# A helical minibinder on a bacterial SRPBCC domain

The surface covered by the binder is made of β-strands, neighbouring loops and the start of a helix, with tryptophans and aliphatic side chains lying among arginines. It belongs to a bacterial ligand-binding SRPBCC domain-containing protein, and the binder is a 69-residue minibinder with three helices.

Target sequence: MSPLRFESRLTAAAPTVWAEVSTMGGVNAELLPLMRMTHPAHAHRLESADAKPGAVLFRSWLLAFGVLPIDRHALSLERLYPGEGFDERSSSWMQRVWIHRRRITALDGSTCLVTDEVAFEPRVPLAAALLRRIVGGLFHHRHRRLRRRFGEVMS

Starting binder: MAETEEERDERYGERYLEFLQRVQAAGELSDDALEDYFELGMEVFRDDPELARKFEAEFRRYLRARAAR

Structure prediction before any mutation:
């Protein structure tokens, strides 16, 4: 599948944004109210997980509207770039492969660019078009939440 | 031998995919499919009473609204 790409220019410094979005609290602030991801108490920060490339860091329930289980996500990172982003390669009940690359790039001392690239291979091929619409809507929502929380740079 | 967590997750995943495939094929969310989903969710959350209660409450709220239509 061709990747989906999203970006936002935020009126917040890159380290400020990274400190938030590298936590499950920050991830959930992007996802709510549409979805919530669960996590073990000790895995609240991506950097604190004992990440070996390709190893599952933890398994997460994806909960529609915070309560309805719709997937079981085995979170795994190919690479972590502290302060800058990550390359995720995961699997789940719905996705044979889930690829998510996020970058946070300083534009200057008080602004940054957040980019997300997402690609996936669903386990049920006939659902691929619907899932692409759902994933697209979800990441559009996540970026709307980021812009609301951190402010949007007007071009 | 007791079922491992991985074996259990795989079995639940298969049930969830079957549920989605039935809904897609039928083009609707039948009462039978809803019951299967509810049973799966209650099993999935059996070791997390807070999530199980929230799930059941939200699911039963949905059923009441559905019946009133």
């Amino acid at each position: 599948m061709s990747p989906l790409r999203f970006e936002s220019r935020l009126t917040a410094a890159a380290p400020t944004v990274w400190a938030e979005v590298s936590t499950m609290g920050g991830v959930n602030a992007e996802l709510l109210p549409l979805m919530r991801m669960t996590h073990p108490a000790h895995a609240h920060r991506l950097e604190s997980a004992d990440a070996k490339p390709g190893a599952v860091l933890f398994r997460s329930w994806l909960l529609a509207f915070g309560v309805l289980p719709i997937d079981r996500h085995a979170l795994s990172l190919e690479r972590l770039y502290p302060g800058e982003g990550f390359d995720e390669r995961s699997s789940s009940w719905m996705q044979r492969v889930w690829i998510h690359r996020r970058r946070i790039t300083a534009l200057d001392g008080s602004t940054c660019l957040v980019t997300d690239e997402v690609a996936f291979e669903p386990r049920v091929p006939l659902a691929a078009a619907l899932l692409r619409r759902i994933v697209g809507g979800l990441f559009h929502h996540r970026h709307r939440r980021l812009r609301r929380r951190f402010g949007e740079v007007m071009s | 031998m007791a079922e491992t967590e991985e074996e259990r997750d795989e079995r639940y995943g298969e049930r969830y995919l079957e549920f989605l495939q039935r809904v897609q094929a039928a083009g609707e969310l039948s009462d039978d499919a809803l019951e299967d989903y509810f049973e799966l969710g209650m099993e999935v959350f059996r070791d997390d009473p807070e999530l199980a209660r929230k799930f059941e409450a939200e699911f039963r709220r949905y059923l009441r609204a559905r019946a009133a239509r």

Nothing here was measured: all structures and effects on binding come from a predictive model. Each mutant is built from the best design so far, called the template, and compared with it.

## Helix 1 and the edges of the site

The first swap is L20K. Binder L20, in helix 1, packs against target M94. If L20K is made, binding is likely to be far poorer. The mutant has no reliable docked position, so its contacts cannot be read. A charged amine is probably a poor partner for the nonpolar methionine.

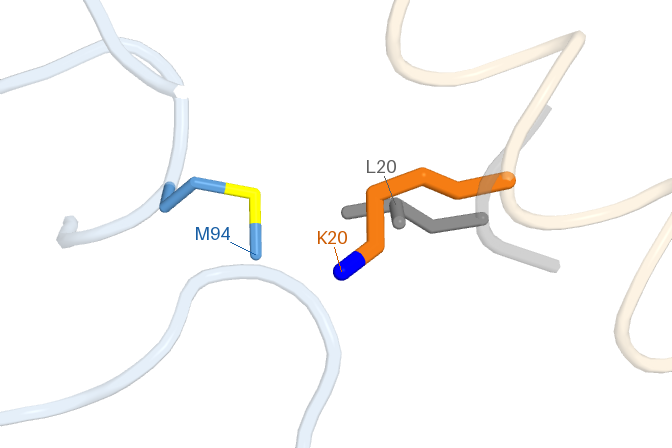
Binder swap L20K beside target M94, with the old side chain in gray, the new one in orange and target residues in blue. Throughout, dashed lines are the polar contacts of just the one model drawn; the discussion ignores those that don't recur across predictions.

In E6A+E58D, binder E6 only grazes target R59, while E58 in helix 3 rests on target V67. Carrying both swaps, the binder is predicted to bind worse than the template. A6 and D58 keep the same partners, but binder F45 loses target L63. These small changes do not clearly explain the decline.

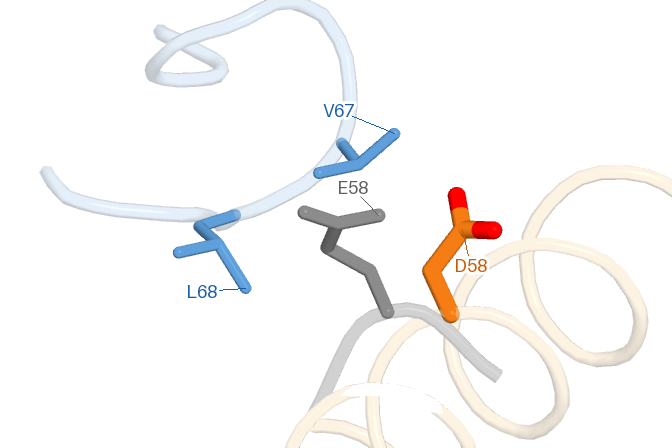
Binder swap E58D with target V67 and L68.

L17G+L20Y replaces the leucines that lie against target R123 and M94, respectively. The computed verdict is greatly reduced binding. The model cannot place this mutant with confidence. Glycine removes a packing side chain and tends to loosen a helix, while tyrosine may be too bulky beside M94; either could be responsible.

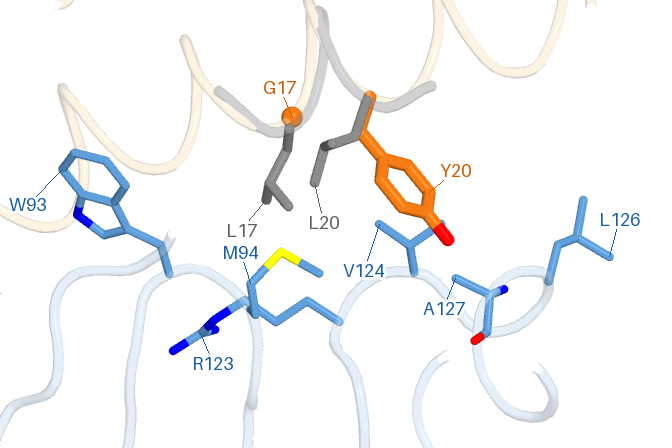
Binder swaps L17G+L20Y near target W93, M94, R123 and V124, with the mutant laid onto the template's pose.

## Helix 2 and the two tryptophans

A33V alters a helix 2 residue that has no steady contact with the target. The bottom line in the model is that binding is essentially unaffected. Valine makes no lasting contact either, so the extra nonpolar bulk apparently has nothing to bind. The starting design remains the template.

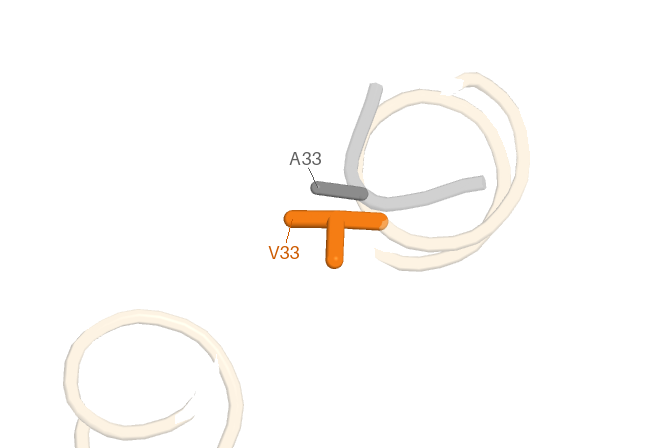
Binder swap A33V, with no target residue close enough to draw.

Further along helix 2, G41F replaces a glycine that only brushes target P69. With this swap, binding is likely to be far better. F41 packs against target W61, P69 and W93 together. Binder D9 also gains packing and a hydrogen bond with W93, although F45 loses target L63. The ring probably fills a hydrophobic gap that glycine left empty, and phenylalanine also suits a helix better. This mutant becomes the template.

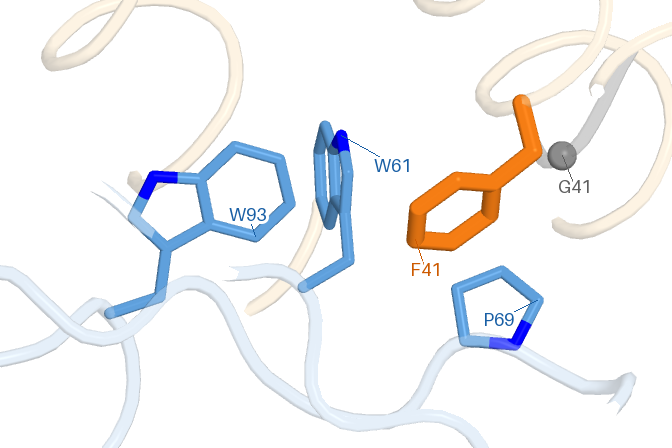
Binder swap G41F with target W61, P69 and W93.

D9E lengthens a residue that now forms a salt bridge with target R59 and both packs on and hydrogen-bonds to target W93. Carrying D9E, the binder is expected to bind much like the template. E9 gives up those contacts and instead packs and pairs its charge with target R72. One set of interactions seems to compensate for the other, and D9 stays.

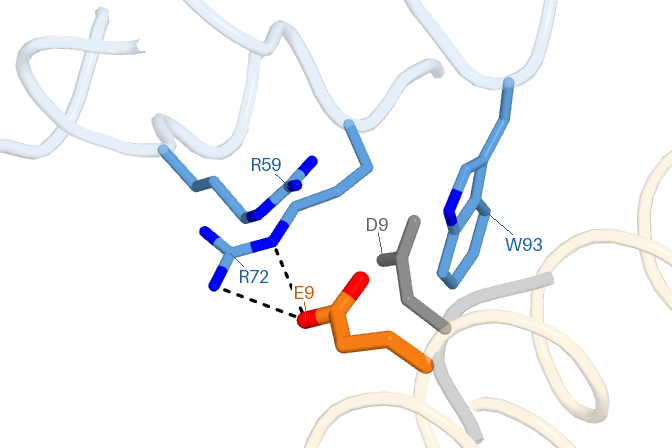
Binder swap D9E with target R59, R72 and W93.

## Helix 3 and the target's loops

Q21L+F55Y+E58Q changes both sides of the interface. Binder Q21 touches target V124, F55 covers target L68 and P69, and E58 meets target V67. The predicted verdict is sharply reduced binding. L21 moves to target L126 and A127, Y55 keeps only P69, and Q58 scarcely reaches V67. Binder E5 gains a salt bridge with target R59 and L17 reaches target M94, but L20 loses M94 and Y37 stops packing on P69. The new contacts apparently cannot repay the loosened hydrophobic packing, though no single swap can be blamed.

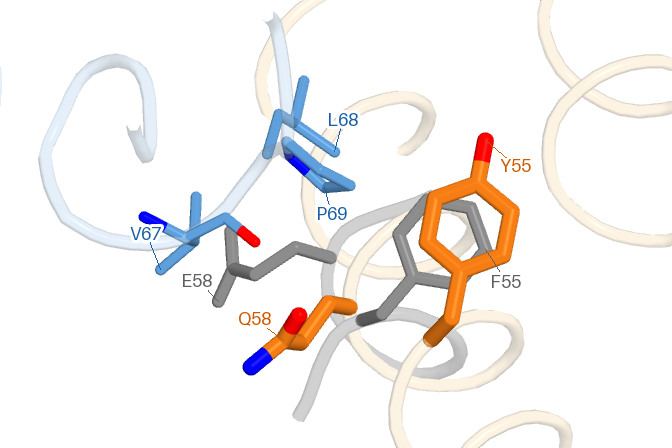
Binder swaps F55Y+E58Q with target V67, L68 and P69.

G13R+Q21R puts two arginines into helix 1, where G13 grazes target W93 and Q21 lies on target V124. The bottom line is improved predicted binding. R21 keeps V124, and R13 packs on target W93 and R123, despite sharing the positive charge of R123. Arginine's long chain and flat end can lie along an indole ring, and replacing glycine may steady the helix. These benefits could outweigh the repulsion, although the swaps are not tested separately. Both enter the template.

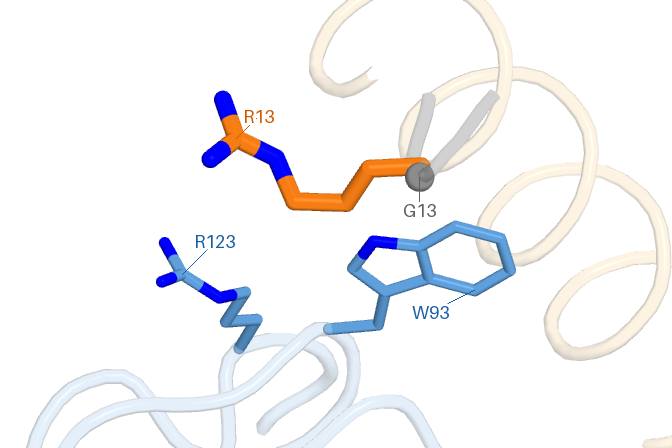
Binder swap G13R with target W93 and R123.

In Y12I+Y16F+L17Y, binder Y12 starts against target W93 and L17 against target R123. Y16 packs on target I70, W93 and M94 and hydrogen-bonds to the I70 backbone. If these swaps are made, binding is likely to be much poorer. I12 still touches W93, but F16 loses M94 and, lacking a hydroxyl, the hydrogen bond. Y17 turns to W93, packing on it and bonding to its backbone. Binder R13, R21 and Q24 lose their packing on target R123, V124 and L126, respectively. Both the missing hydroxyl and this loosening along helix 1 may contribute.

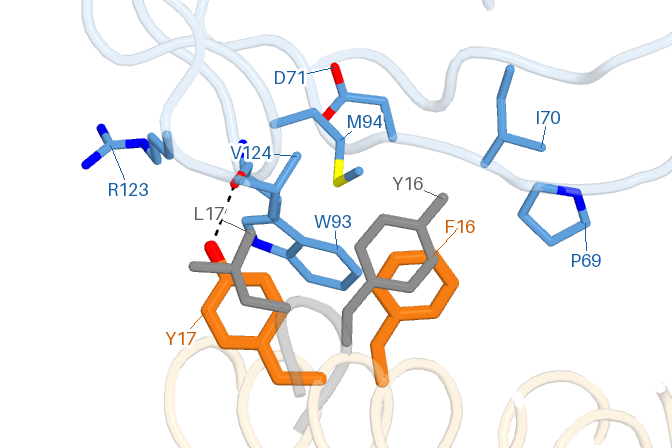
Binder swaps Y16F+L17Y near target I70, W93, M94 and R123.

## The patch around target W61 and P69

R13G+F45K replaces the arginine on target W93 and R123 and a phenylalanine on target W61 and P69. Carrying this pair, the binder is predicted to bind far worse than the template. G13 hardly reaches W93, and K45 finds no steady partner. Binder Y37 loses its packing on P69, while D9 regains its salt bridge with target R59. Since earlier templates tolerate G13, lysine on this nonpolar patch is probably a substantial part of the cost.

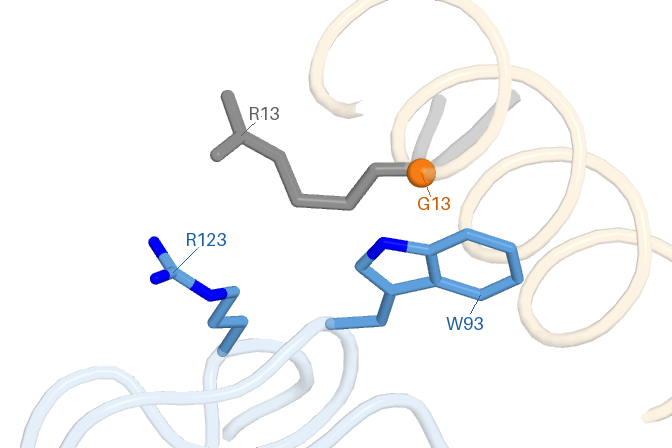
Binder swap R13G with target W93 and R123.

R13Y+F41Y+F55M alters the residue on target W93 and R123, the ring between target W61, P69 and W93, and the ring over target L68 and P69. The modelled verdict is greatly reduced binding. The binder docks differently: Y13 has no steady contact, Y41 packs on W93 and target I70 and bonds to the I70 backbone, and M55 moves to W93. A hydroxyl at position 41 may not fit the original site, but three swaps and a new pose leave the cause uncertain.

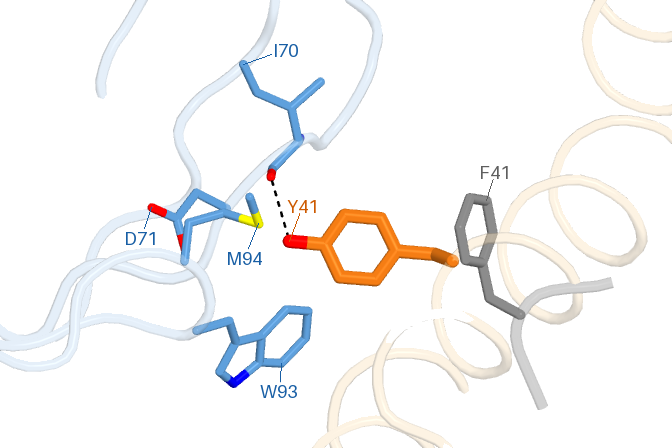
Binder swap F41Y with target I70, D71, W93 and M94, with the old binder laid onto the new pose.

F45W enlarges the ring resting on target W61 and P69. The bottom line is little change in expected binding. W45 keeps both partners and adds target L63, suggesting that the site has room for a larger hydrophobic group but does not reward it. F45 stays in the template.

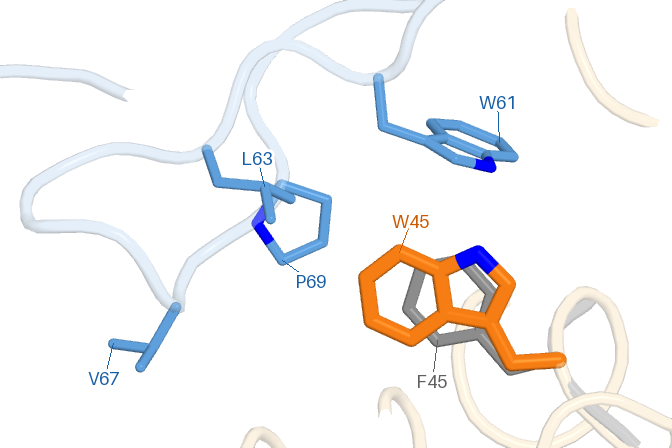
Binder swap F45W with target W61, L63, V67 and P69.

## The target's helix and the hydrophobic centre

Q24V replaces a glutamine that packs on target L126 and hydrogen-bonds to its backbone. If this swap is made, binding is likely to be comparable. V24 keeps the packing without the hydrogen bond, so that bond appears dispensable. The template is unchanged.

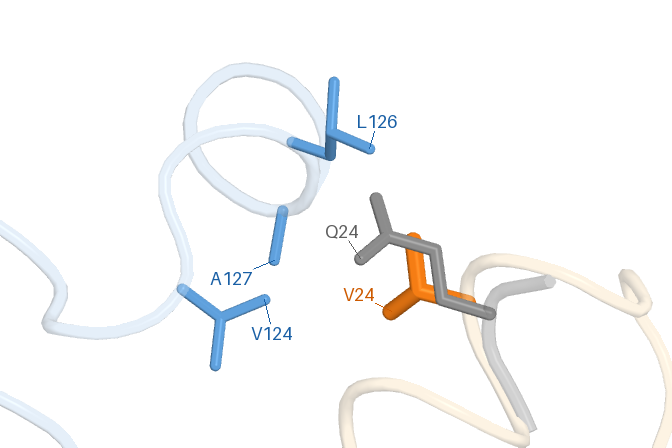
Binder swap Q24V with target V124, L126 and A127.

In L20A+F41K+F45Y, binder L20 is by now only lightly touching target M94. F41 and F45 both rest on target W61 and P69, and F41 also meets target W93. Carrying these swaps, the binder is predicted to bind far worse than the template. No convincing complex emerges. Lysine in place of the central ring is a plausible cause, though the smaller A20 and more polar Y45 may add to it.

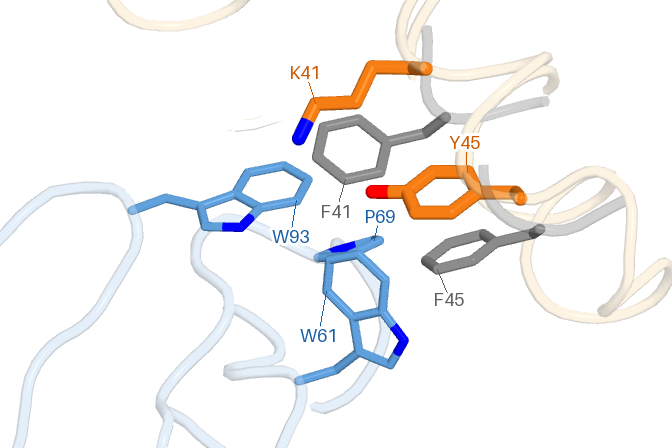
Binder swaps F41K+F45Y with target W61, P69 and W93.

Q24L+V44A+F45L changes the glutamine on target L126, a valine on target W61, and the phenylalanine on W61 and target P69. The computed verdict is improved binding. L24 packs on target A127, and A44 and L45 both keep W61, although L45 and binder Y37 no longer pack on P69. Leucine and alanine favor helices, and smaller side chains may let helix 2 settle more comfortably on W61. The contacts alone do not explain the gain or assign it to one swap. All three enter the template.

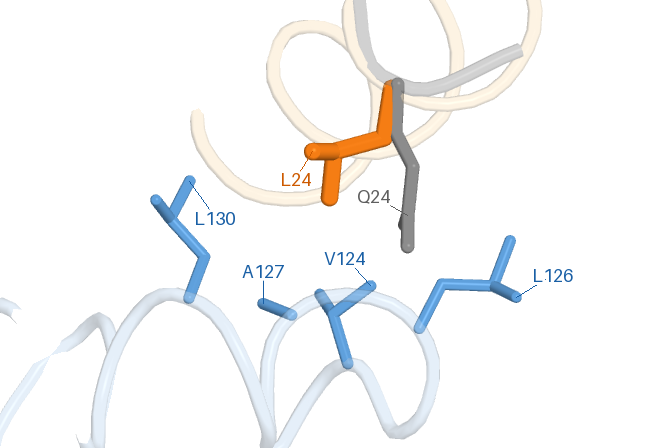
Binder swap Q24L with target V124, L126, A127 and L130.

A44N+F55I replaces the alanine on target W61 and the ring on target L68 and P69. The bottom line is far poorer predicted binding. The model finds no dependable way to dock the mutant. Asparagine brings a polar amide to a nonpolar contact, and β-branched isoleucine may not cover the surface that phenylalanine does. Both are also less suited to a helix than the residues they replace.

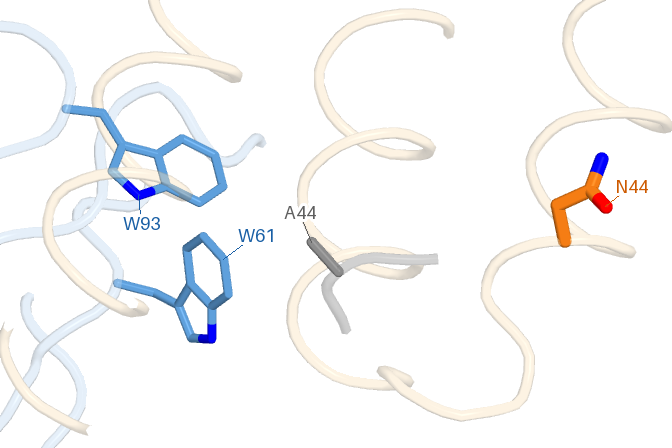
Binder swap A44N near target W61 and W93, with the mutant laid onto the template's pose.

## What this surface asks of a binder

The best design carries G13R+Q21R+Q24L+G41F+V44A+F45L. It has a confidently modelled interface and is predicted to bind far better than the starting binder.

Final binder: MAETEEERDERYRERYLEFLRRVLAAGELSDDALEDYFELFMEALRDDPELARKFEAEFRRYLRARAAR

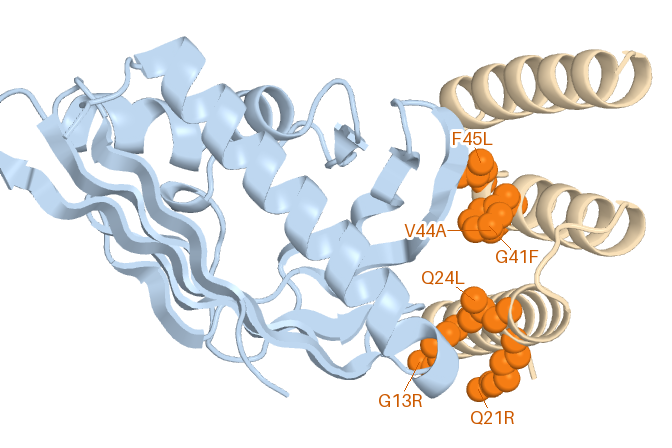
The final complex, with the target in pale blue, the binder in pale orange and side chains that differ from the start as orange spheres.

The predictions favor a hydrophobic centre built around binder F41, which bridges target W61, P69 and W93 and gives the clearest gain from a single swap. Beside it, positions 44 and 45 suit nonpolar residues against W61, and these need not be large. Binder L51 also covers W61 and target L63, while F55 lies over target L68 and P69. Every mutant replacing F55 fares much worse in the model, though each carries other swaps.

On helix 1, the predictions favor keeping L20 against target M94, Y12 and R13 against target W93, and L17 against target R123. Binder Y16 and Y37 supply hydrogen bonds to the backbone of target I70 and P69, respectively. The edges appear more tolerant: position 9 accepts either acidic residue, and position 24 accepts glutamine, valine or leucine near target L126 and A127.

The changes to avoid, on these predictions, are lysine at position 20 and probably charged or polar residues at 41, 44 and 45. Adding bulk away from the target, or enlarging a side chain that already packs well, brings no computed benefit in the cases tested.